The target is the UPF0235 protein KGY41_05715 from Desulfovermiculus.

Target sequence: MYKADQCIQPQSQGCQIRIWVQPGAKKTELAGLYQGCIKVRLKAPPVDNKANRELVAFLAHTLGLKPRHIRLTSGQNSRKKIFHIQMDAQPDVSSLRRALCP

Starting minibinder sequence: SPSEREERRLARAIARVIGAAKSGRATPADVRRAMRAYEEHMAEARRRGEPMKHLSIEMYSALGQMLRRLEEEERRRRQ

The predicted pose of the binder on its target:
């Protein structure tokens, strides 16, 4: 069972994930774990909606989901962001961890 | 495209493994093999910057749940 501060919190129809963004990277990529968050290096500069849209697209691409199933729920202007990932059922957390922390 | 064709083949193979596991006709090895194939394709798609159109985390999550269930059943039989 995951503690409340873990990077993936399962829900009945999806999950919440915590992301730590490192902006200004040459390439957008998964970068392991940092302080209880999934770390993502983000190519886009640290501007509001453009960075957030790029991150949504990246997560959708990574998970094989449509962007509309990925919603920023907290941290619009923060490096620490929380997303809701909509799925048809409660996911297997170990599988999500392997996909997001390779 | 060749990548999309491979995705469709893998999606069908995964569906067959999940169905077989639900009916008791798949082994943990069958499920592990399917999971490795998914992982390899996911890593390749990530490296190329290509979205997965016919595979999703939902399929991979289902395989993971099946694997845990089958491994639990196997352990019980050995006791």
């Amino acid at each position: 069972m995951y503690k409340a501060d873990q990077c993936i919190q399962p829900q009945s129809q999806g999950c919440q994930i915590r992301i730590w963004v490192q902006p200004g990277a040459k390439k957008t990529e998964l970068a392991g774990l940092y302080q209880g968050c999934i770390k993502v290096r983000l190519k886009a500069p640290p501007v509001d909606n453009k960075a957030n849209r790029e991150l949504v697209a990246f997560l959708a691409h990574t998970l094989g989901l449509k962007p509309r199933h990925i919603r920023l729920t907290s941290g619009q202007n923060s490096r620490k962001k929380i997303f809701h990932i909509q799925m048809d059922a409660q996911p297997d957390v170990s599988s999500l961890r392997r996909a997001l922390c390779p | 495209s060749p990548s999309e064709r491979e995705e469709r083949r893998l999606a069908r193979a995964i569906a067959r493994v999940i169905g077989a596991a639900k009916s008791g006709r798949a082994t943990p090895a069958d499920v592990r093999r399917a999971m490795r194939a998914y992982e390899e394709h996911m890593a390749e798609a990530r490296r190329r910057g290509e979205p997965m159109k016919h595979l999703s985390i939902e399929m991979y999550s289902a395989l993971g749940q099946m694997l845990r269930r089958l491994e639990e059943e196997e352990r019980r039989r050995r006791q």

Every structure and binding outcome we discuss is a computer prediction, and none has been measured.

## Round 1: positions 51, 57 and 65

We begin on the binder with alanine in place of Pro51, threonine in place of Ile57 and alanine in place of Gln65. The predicted outcome is a large loss in binding relative to our reference, the starting design.

In the reference, Pro51 rests against the target's His61, and Gln65 hydrogen-bonds to the backbone of the target's Gln90. Ile57, in the binder's third helix, nestles among the target's Leu63, Leu65, Met87 and Leu96. Smaller, more polar threonine seems a poor match for that oily patch, but the variant cannot be placed reliably on the target, and any of the replacements could be responsible.

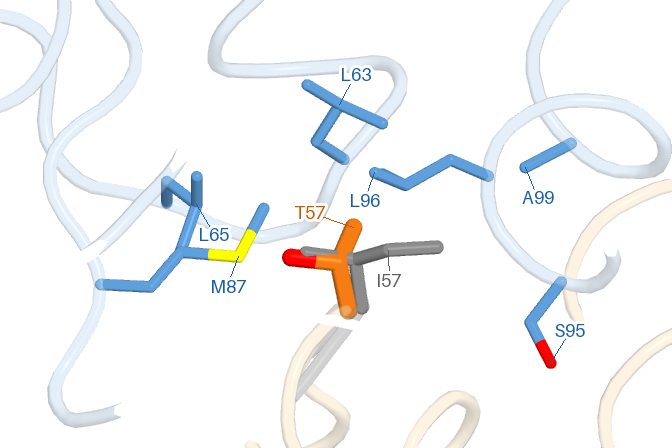
Threonine in place of Ile57, overlaid on the earlier pose near target Leu63, Leu65, Met87 and Leu96, with the old side chain gray, the new one orange and the target's residues blue. Only one of the repeated predictions is pictured each time, with dashes for its possible hydrogen bonds; the discussion ignores those that don't recur across predictions.

## Round 2: positions 55, 60 and 61

Now take glutamine in place of Leu55, glutamine in place of Tyr60 and lysine in place of Ser61. Relative to the reference, this variant is expected to bind far worse.

Leu55 only grazes the target's Gly64, but Tyr60 lies against the target's Ser95 and Arg98, hydrogen-bonding to the latter, and Ser61 bonds to the backbone of the target's Asp92. No dependable binding position emerges. Losing the aromatic ring could be costly, as could crowding a lysine into a serine's space.

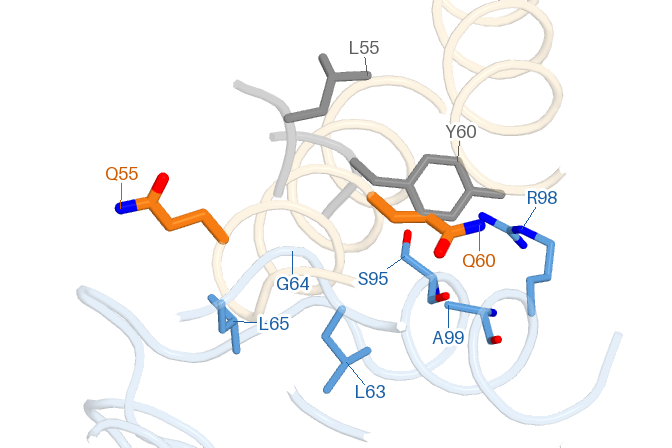
Glutamines in place of Leu55 and Tyr60, overlaid on the earlier pose near target Gly64, Ser95 and Arg98.

## Round 3: position 42

With phenylalanine in place of Met42, the modelled binding is much weaker than the reference's.

Met42 reaches from the binder's second helix to the target's Ala99. Both side chains are hydrophobic, but methionine can bend to fit, and a rigid ring may not. That remains an inference, because the variant's placement is too uncertain to inspect.

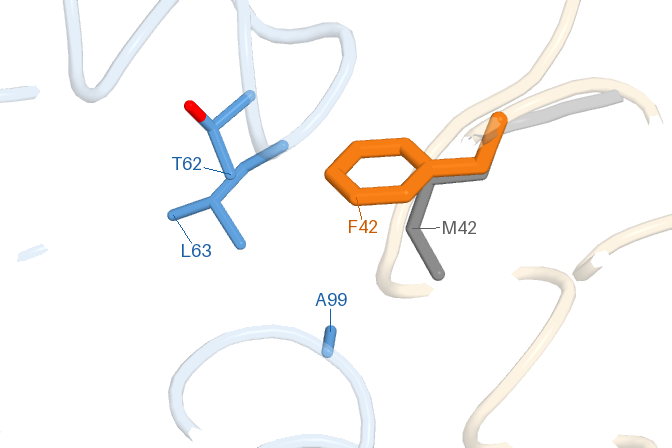
Phenylalanine in place of Met42, overlaid on the earlier pose near target Thr62, Leu63 and Ala99.

## Round 4: positions 39, 50 and 64

Next come isoleucine in place of Glu39, arginine in place of Glu50 and alanine in place of the binder's Gly64. The computed result is a steep drop in target engagement.

The original contacts are modest. Glu39 brushes the target's Arg98, Glu50 bonds through its backbone to the target's His61, and the glycine skims the target's Asp92 and Ser95. Perhaps even a methyl group is too much where that glycine sits, but with no trustworthy complex we cannot assign the loss.

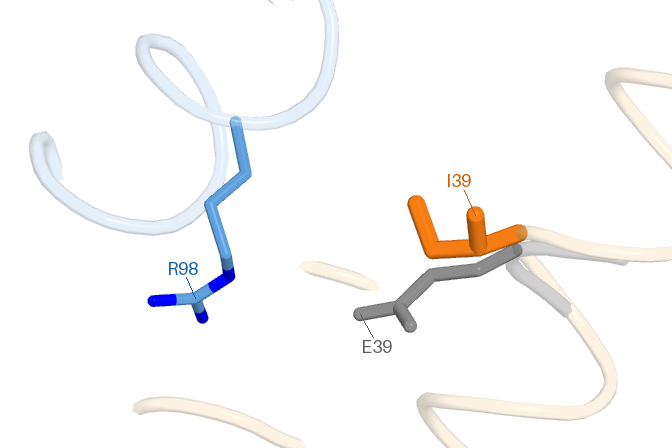
Isoleucine in place of Glu39, overlaid on the earlier pose near target Arg98.

## Round 5: position 39

Compared with the reference, serine in place of Glu39 is predicted to bind about the same.

The faint contact with the target's Arg98 disappears. Elsewhere, the binder's Tyr60 gains a backbone hydrogen bond to the target's Ser95, while its Glu50 loses the one to the target's His61. The acid at position 39 looks dispensable here, and we keep the reference.

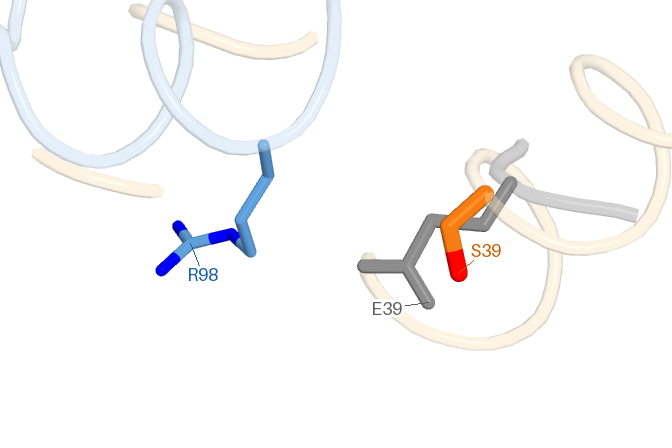
Serine in place of Glu39, with target Arg98.

## Round 6: position 55

The variant with isoleucine in place of Leu55 is expected to bind about as strongly as the reference.

This loop residue skirts the target's Gly64 before, and its Leu63 and Gly64 after. With so little contact, swapping similar hydrophobic groups plausibly matters little. The bond from the binder's Glu50 to the target's His61 again vanishes without evident cost. The reference stands.

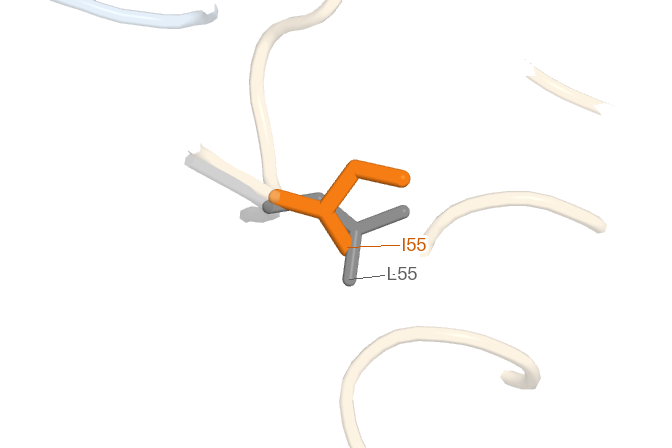
Isoleucine in place of Leu55, with no target residue close enough to be drawn.

## Round 7: positions 50 and 57

For serine in place of Glu50 and leucine in place of Ile57, the predicted outcome is a loss.

Ser50 gives up the backbone bond to the target's His61, though that bond has already looked expendable. Leu57 keeps isoleucine's hydrophobic partners and its backbone bond with the target's Leu63, and the binder's Tyr60 now touches the target's Ala99. The contacts offer no clear explanation. Leucine's different branching may fit less snugly, but it is not tested alone.

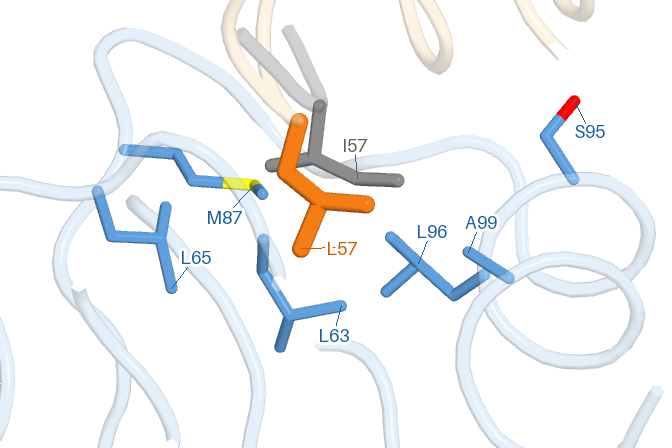
Leucine in place of Ile57, with target Leu63, Leu65, Met87 and Leu96.

## Round 8: position 52

Against the reference, tyrosine in place of Met52 is expected to bind worse.

Methionine hovers beside the target's His61 through Gly64, whereas tyrosine presses on His61, Thr62 and Gly64. The binder's Tyr60 also reaches the target's Ala99. But the binder's Met42 and Arg46 lose their hold on that alanine, and its Pro51 leaves the target's His61. The bulky ring seems to win its own contacts at its neighbours' expense.

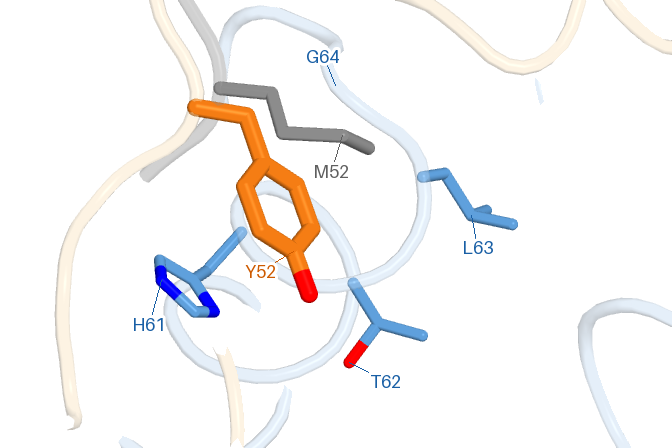
Tyrosine in place of Met52, with target His61, Thr62, Leu63 and Gly64.

## Round 9: position 51

Put asparagine in place of Pro51, and the computed binding is weaker than the reference's.

Asparagine still lies against the target's His61 and even adds a hydrogen bond, so the contacts don't explain the loss. One possibility is that proline's ring holds the binder's loop in a useful shape, which an extra hydrogen bond cannot replace.

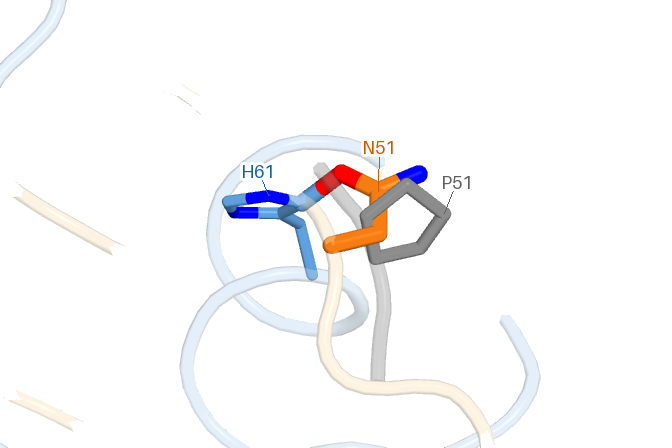
Asparagine in place of Pro51, with target His61.

## Round 10: positions 65 and 68

Here we have glutamate in place of Gln65 and tryptophan in place of Arg68. The predicted effect on binding is a large loss, with no reliable arrangement of the complex.

Both original residues meet the target's Asp92, and Arg68 forms a salt bridge with it. The pair removes that positive partner and brings an acid alongside, which probably repels. Glutamate also lacks the amide hydrogens glutamine can offer to the backbone of the target's Gln90.

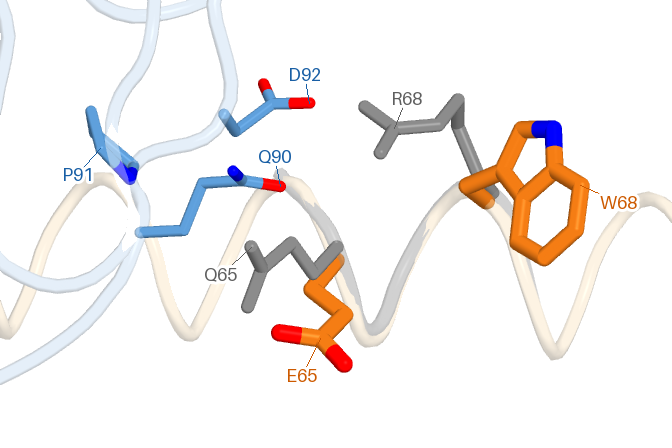
Glutamate in place of Gln65 and tryptophan in place of Arg68, overlaid on the earlier pose near target Gln90, Pro91 and Asp92.

## Round 11: positions 40, 52 and 55

Relative to the reference, the variant with arginine in place of Glu40, leucine in place of Met52 and isoleucine in place of Leu55 is predicted to bind better.

Position 40 has no lasting target contact either way, and Ile55 made no difference alone. Leu52 now forms a backbone-to-backbone hydrogen bond with the target's His61, while the binder's Glu50 loses its bond there and its Tyr60 gains a backbone bond to the target's Ser95. Leucine may settle the loop without tyrosine's bulk, although the charge reversal at 40 could contribute too. All three replacements carry forward into a new reference.

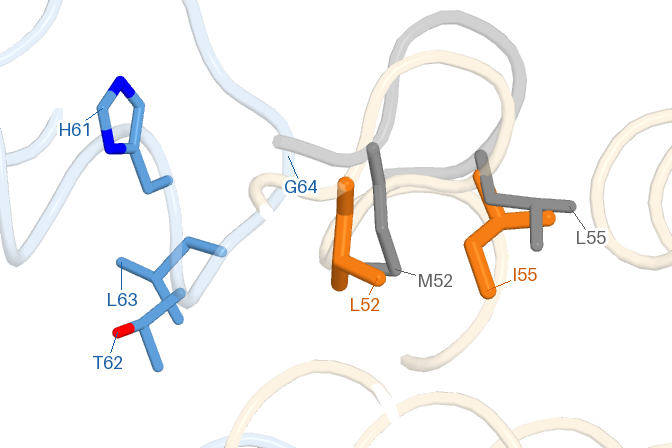
Leucine in place of Met52 and isoleucine in place of Leu55, with target His61, Thr62, Leu63 and Gly64.

## Round 12: position 58

With leucine in place of Glu58, modelled binding falls far below that of the new reference.

Glu58 lies against the target's Leu65 and Met87 and hydrogen-bonds to the backbone of its Asp88, despite their shared negative charge. Leucine removes that repulsion, but its side chain cannot hydrogen-bond. The variant finds no convincing position on the target, which suggests that this site needs a polar group.

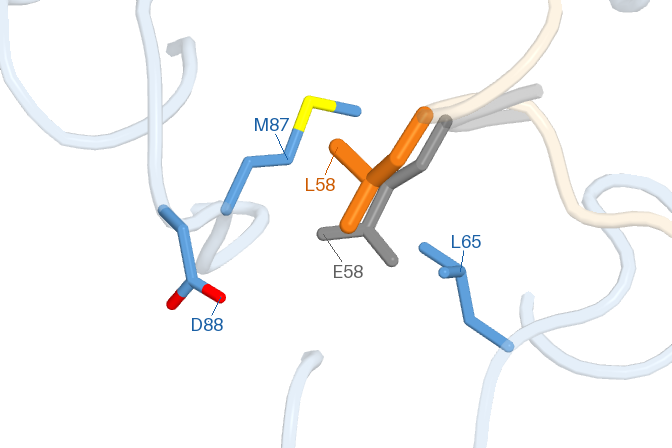
Leucine in place of Glu58, with target Leu65, Met87 and Asp88.

## Round 13: positions 65 and 68

The computed outcome of glutamate in place of Gln65 and histidine in place of Arg68 is a major loss.

In this reference, Arg68 only brushes the target's Asp92, while Gln65 still touches it and bonds to the backbone of the target's Gln90. Again the complex is uncertain. The shared glutamate is a natural suspect, but both this round and round 10 also remove the arginine.

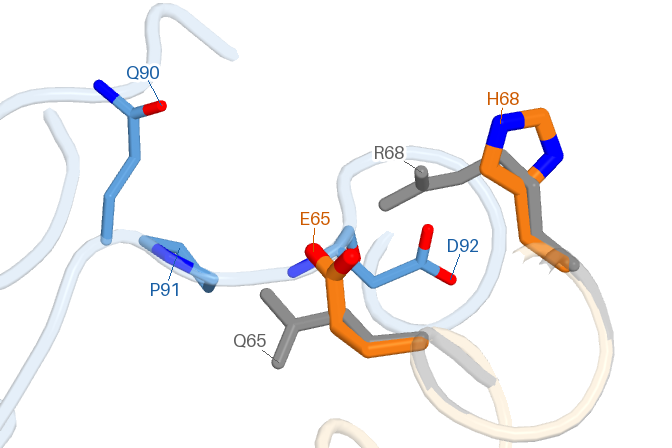
Glutamate in place of Gln65 and histidine in place of Arg68, overlaid on the earlier pose near target Gln90, Pro91 and Asp92.

## Round 14: position 56

Next to the reference, alanine in place of Ser56 is expected to bind worse.

Serine sits against the target's Gly64, while alanine makes only glancing contact there and with Leu63. The binder's Glu58 also slips off the target's Leu65, and its Tyr60 loses the backbone bond to the target's Ser95. Serine often caps the start of a helix, so its hydroxyl may help position the binder's third helix.

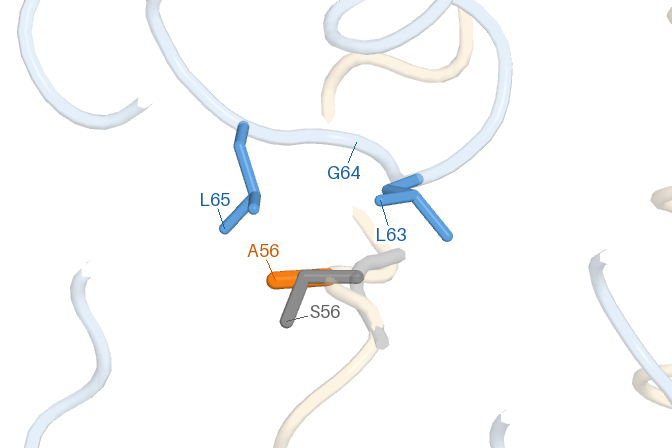
Alanine in place of Ser56, with target Leu63, Gly64 and Leu65.

## Round 15: positions 46, 52 and 60

The variant with tyrosine in place of Arg46, valine in place of Leu52 and aspartate in place of Tyr60 is predicted to bind much more weakly than the reference.

Arg46 here leans on the target's Leu30 and Pro102, Leu52 bonds to the target's His61, and Tyr60 covers the target's Ser95 and Arg98. Aspartate might attract that arginine, but it offers little of a ring's surface. With no credible complex, we cannot separate the three effects.

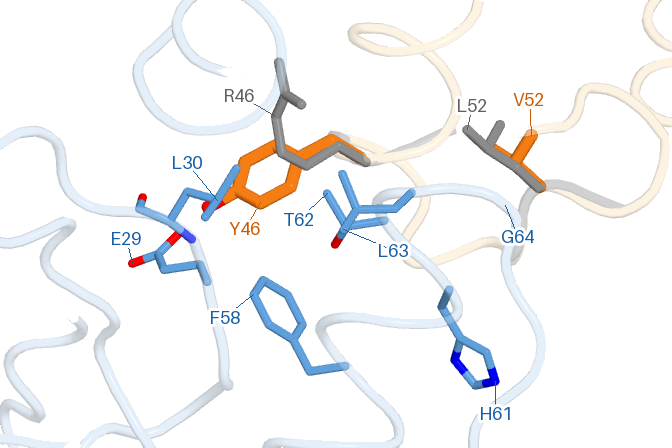
Tyrosine in place of Arg46 and valine in place of Leu52, overlaid on the earlier pose near target Leu30, His61 and Thr62.

## Round 16: positions 44 and 65

For arginine in place of Glu44 and asparagine in place of Gln65, the predicted outcome is an improvement.

Position 44 makes no persistent target contact before or after. Asn65 keeps glutamine's bond to the backbone of the target's Gln90 and its contact with the target's Asp92, so the contacts leave the gain unexplained. A shorter amide may have less flexibility to give up, or the charge reversal may help indirectly. Both replacements join the reference.

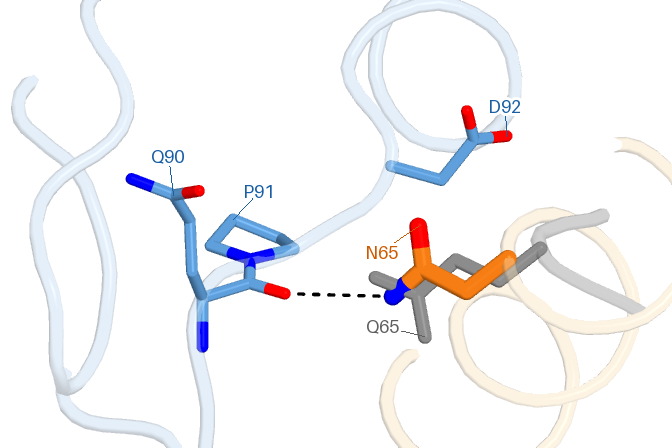
Asparagine in place of Gln65, with target Gln90, Pro91 and Asp92.

## Round 17: positions 57, 60 and 68

Relative to this reference, aspartate in place of Ile57, glutamate in place of Tyr60 and lysine in place of Arg68 are together expected to bind far worse.

Lysine could in principle keep Arg68's salt bridge, present again here, with the target's Asp92. But position 57 now brings a charge to the target's hydrophobic patch, and position 60 loses the ring that meets the target's Ser95 and Arg98. Burying an acid is probably costly, though the complex is too uncertain to confirm it.

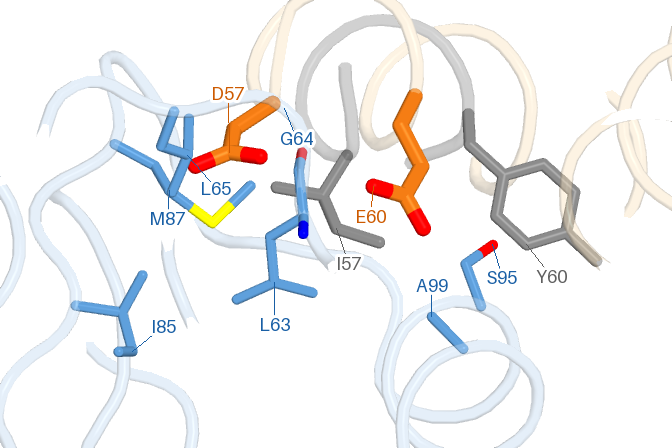
Aspartate in place of Ile57 and glutamate in place of Tyr60, overlaid on the earlier pose near target Leu63, Leu65, Met87 and Ser95.

## Round 18: position 58

With asparagine in place of Glu58, the computed binding is stronger than the reference's.

Asn58 lets go of the target's Leu65, but keeps the contact with its Met87 and the bond to the backbone of its Asp88. It now rests against Asp88 too, with no like charge to repel it. Leucine also removed the charge and fared poorly, so the gain probably comes from being neutral while still able to hydrogen-bond. Asn58 enters the reference.

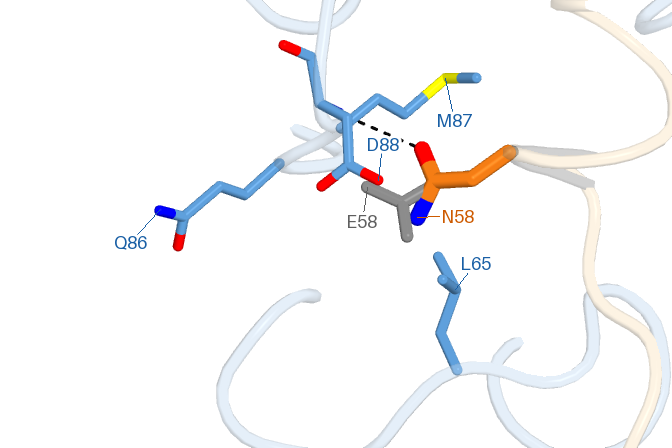
Asparagine in place of Glu58, with target Leu65, Met87 and Asp88.

## Round 19: positions 55, 58 and 65

Now consider lysine in place of Ile55, arginine in place of Asn58 and arginine in place of Asn65. The predicted result is a severe loss, and the reference stays.

Ile55 hardly meets the target's Gly64, but the asparagines bond to the target's backbone at Asp88 and Gln90. Arginines might seem suited to the target's Asp88 and Asp92, yet no dependable complex forms. They may be too long for these close contacts, though the lysine could share the blame.

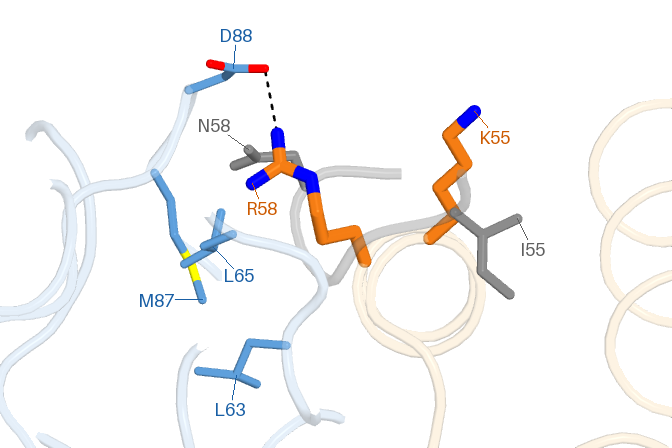
Arginine in place of Asn58 and lysine in place of Ile55, with target Leu63, Leu65, Met87 and Asp88.

## What this target wants

The best design comes from round 18 and carries Arg40, Arg44, Leu52, Ile55, Asn58 and Asn65. It is predicted to bind far better than the starting design, with a confidently modelled interface.

Final sequence: SPSEREERRLARAIARVIGAAKSGRATPADVRRAMRAYERHMARARRRGEPLKHISINMYSALGNMLRRLEEEERRRRQ

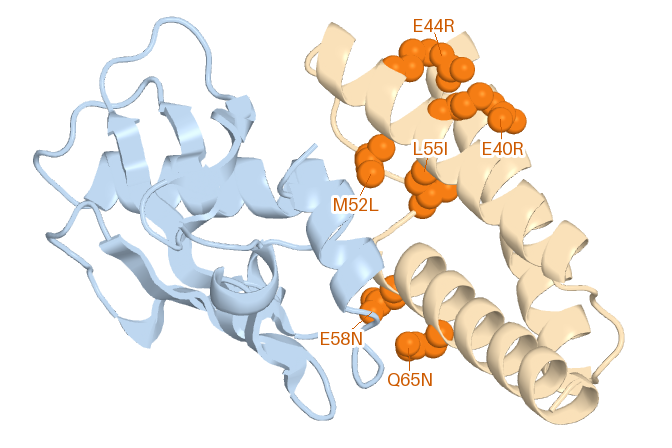
The whole final complex, with the target pale blue, the binder pale orange and the side chains that differ from the start as orange spheres.

The predictions favor a binder whose third helix carries most of the interface. Ile57 supplies a hydrophobic side chain for the target's Leu63, Leu65, Met87 and Leu96, and Tyr60 lays a ring against the target's Ser95 and Arg98. Around them, short neutral polar groups are favored: Asn58, Ser61 and Asn65 bond to the target's backbone at Asp88, Asp92 and Gln90, respectively. Arg68 adds a positive partner for the target's Asp92.

In the binder's loop, the predictions favor Pro51 and a moderately sized Leu52 beside the target's His61, and Ser56 against the target's Gly64. In the second helix, flexible Met42 suits the target's Ala99, with Arg46 reaching the target's Pro102. Positions 39 and 55 tolerate some change, although Glu39 forms a salt bridge with the target's Arg98 in the final model.

Single replacements argue against aromatic bulk at binder positions 42 and 52, asparagine at 51, alanine at 56, and leucine or glutamate at 58. Less certainly, since the evidence comes from combined replacements, the predictions disfavor polar or acidic residues at 57, losing the ring at 60, an acid at 65, and long positive side chains at 58, 61 and 65.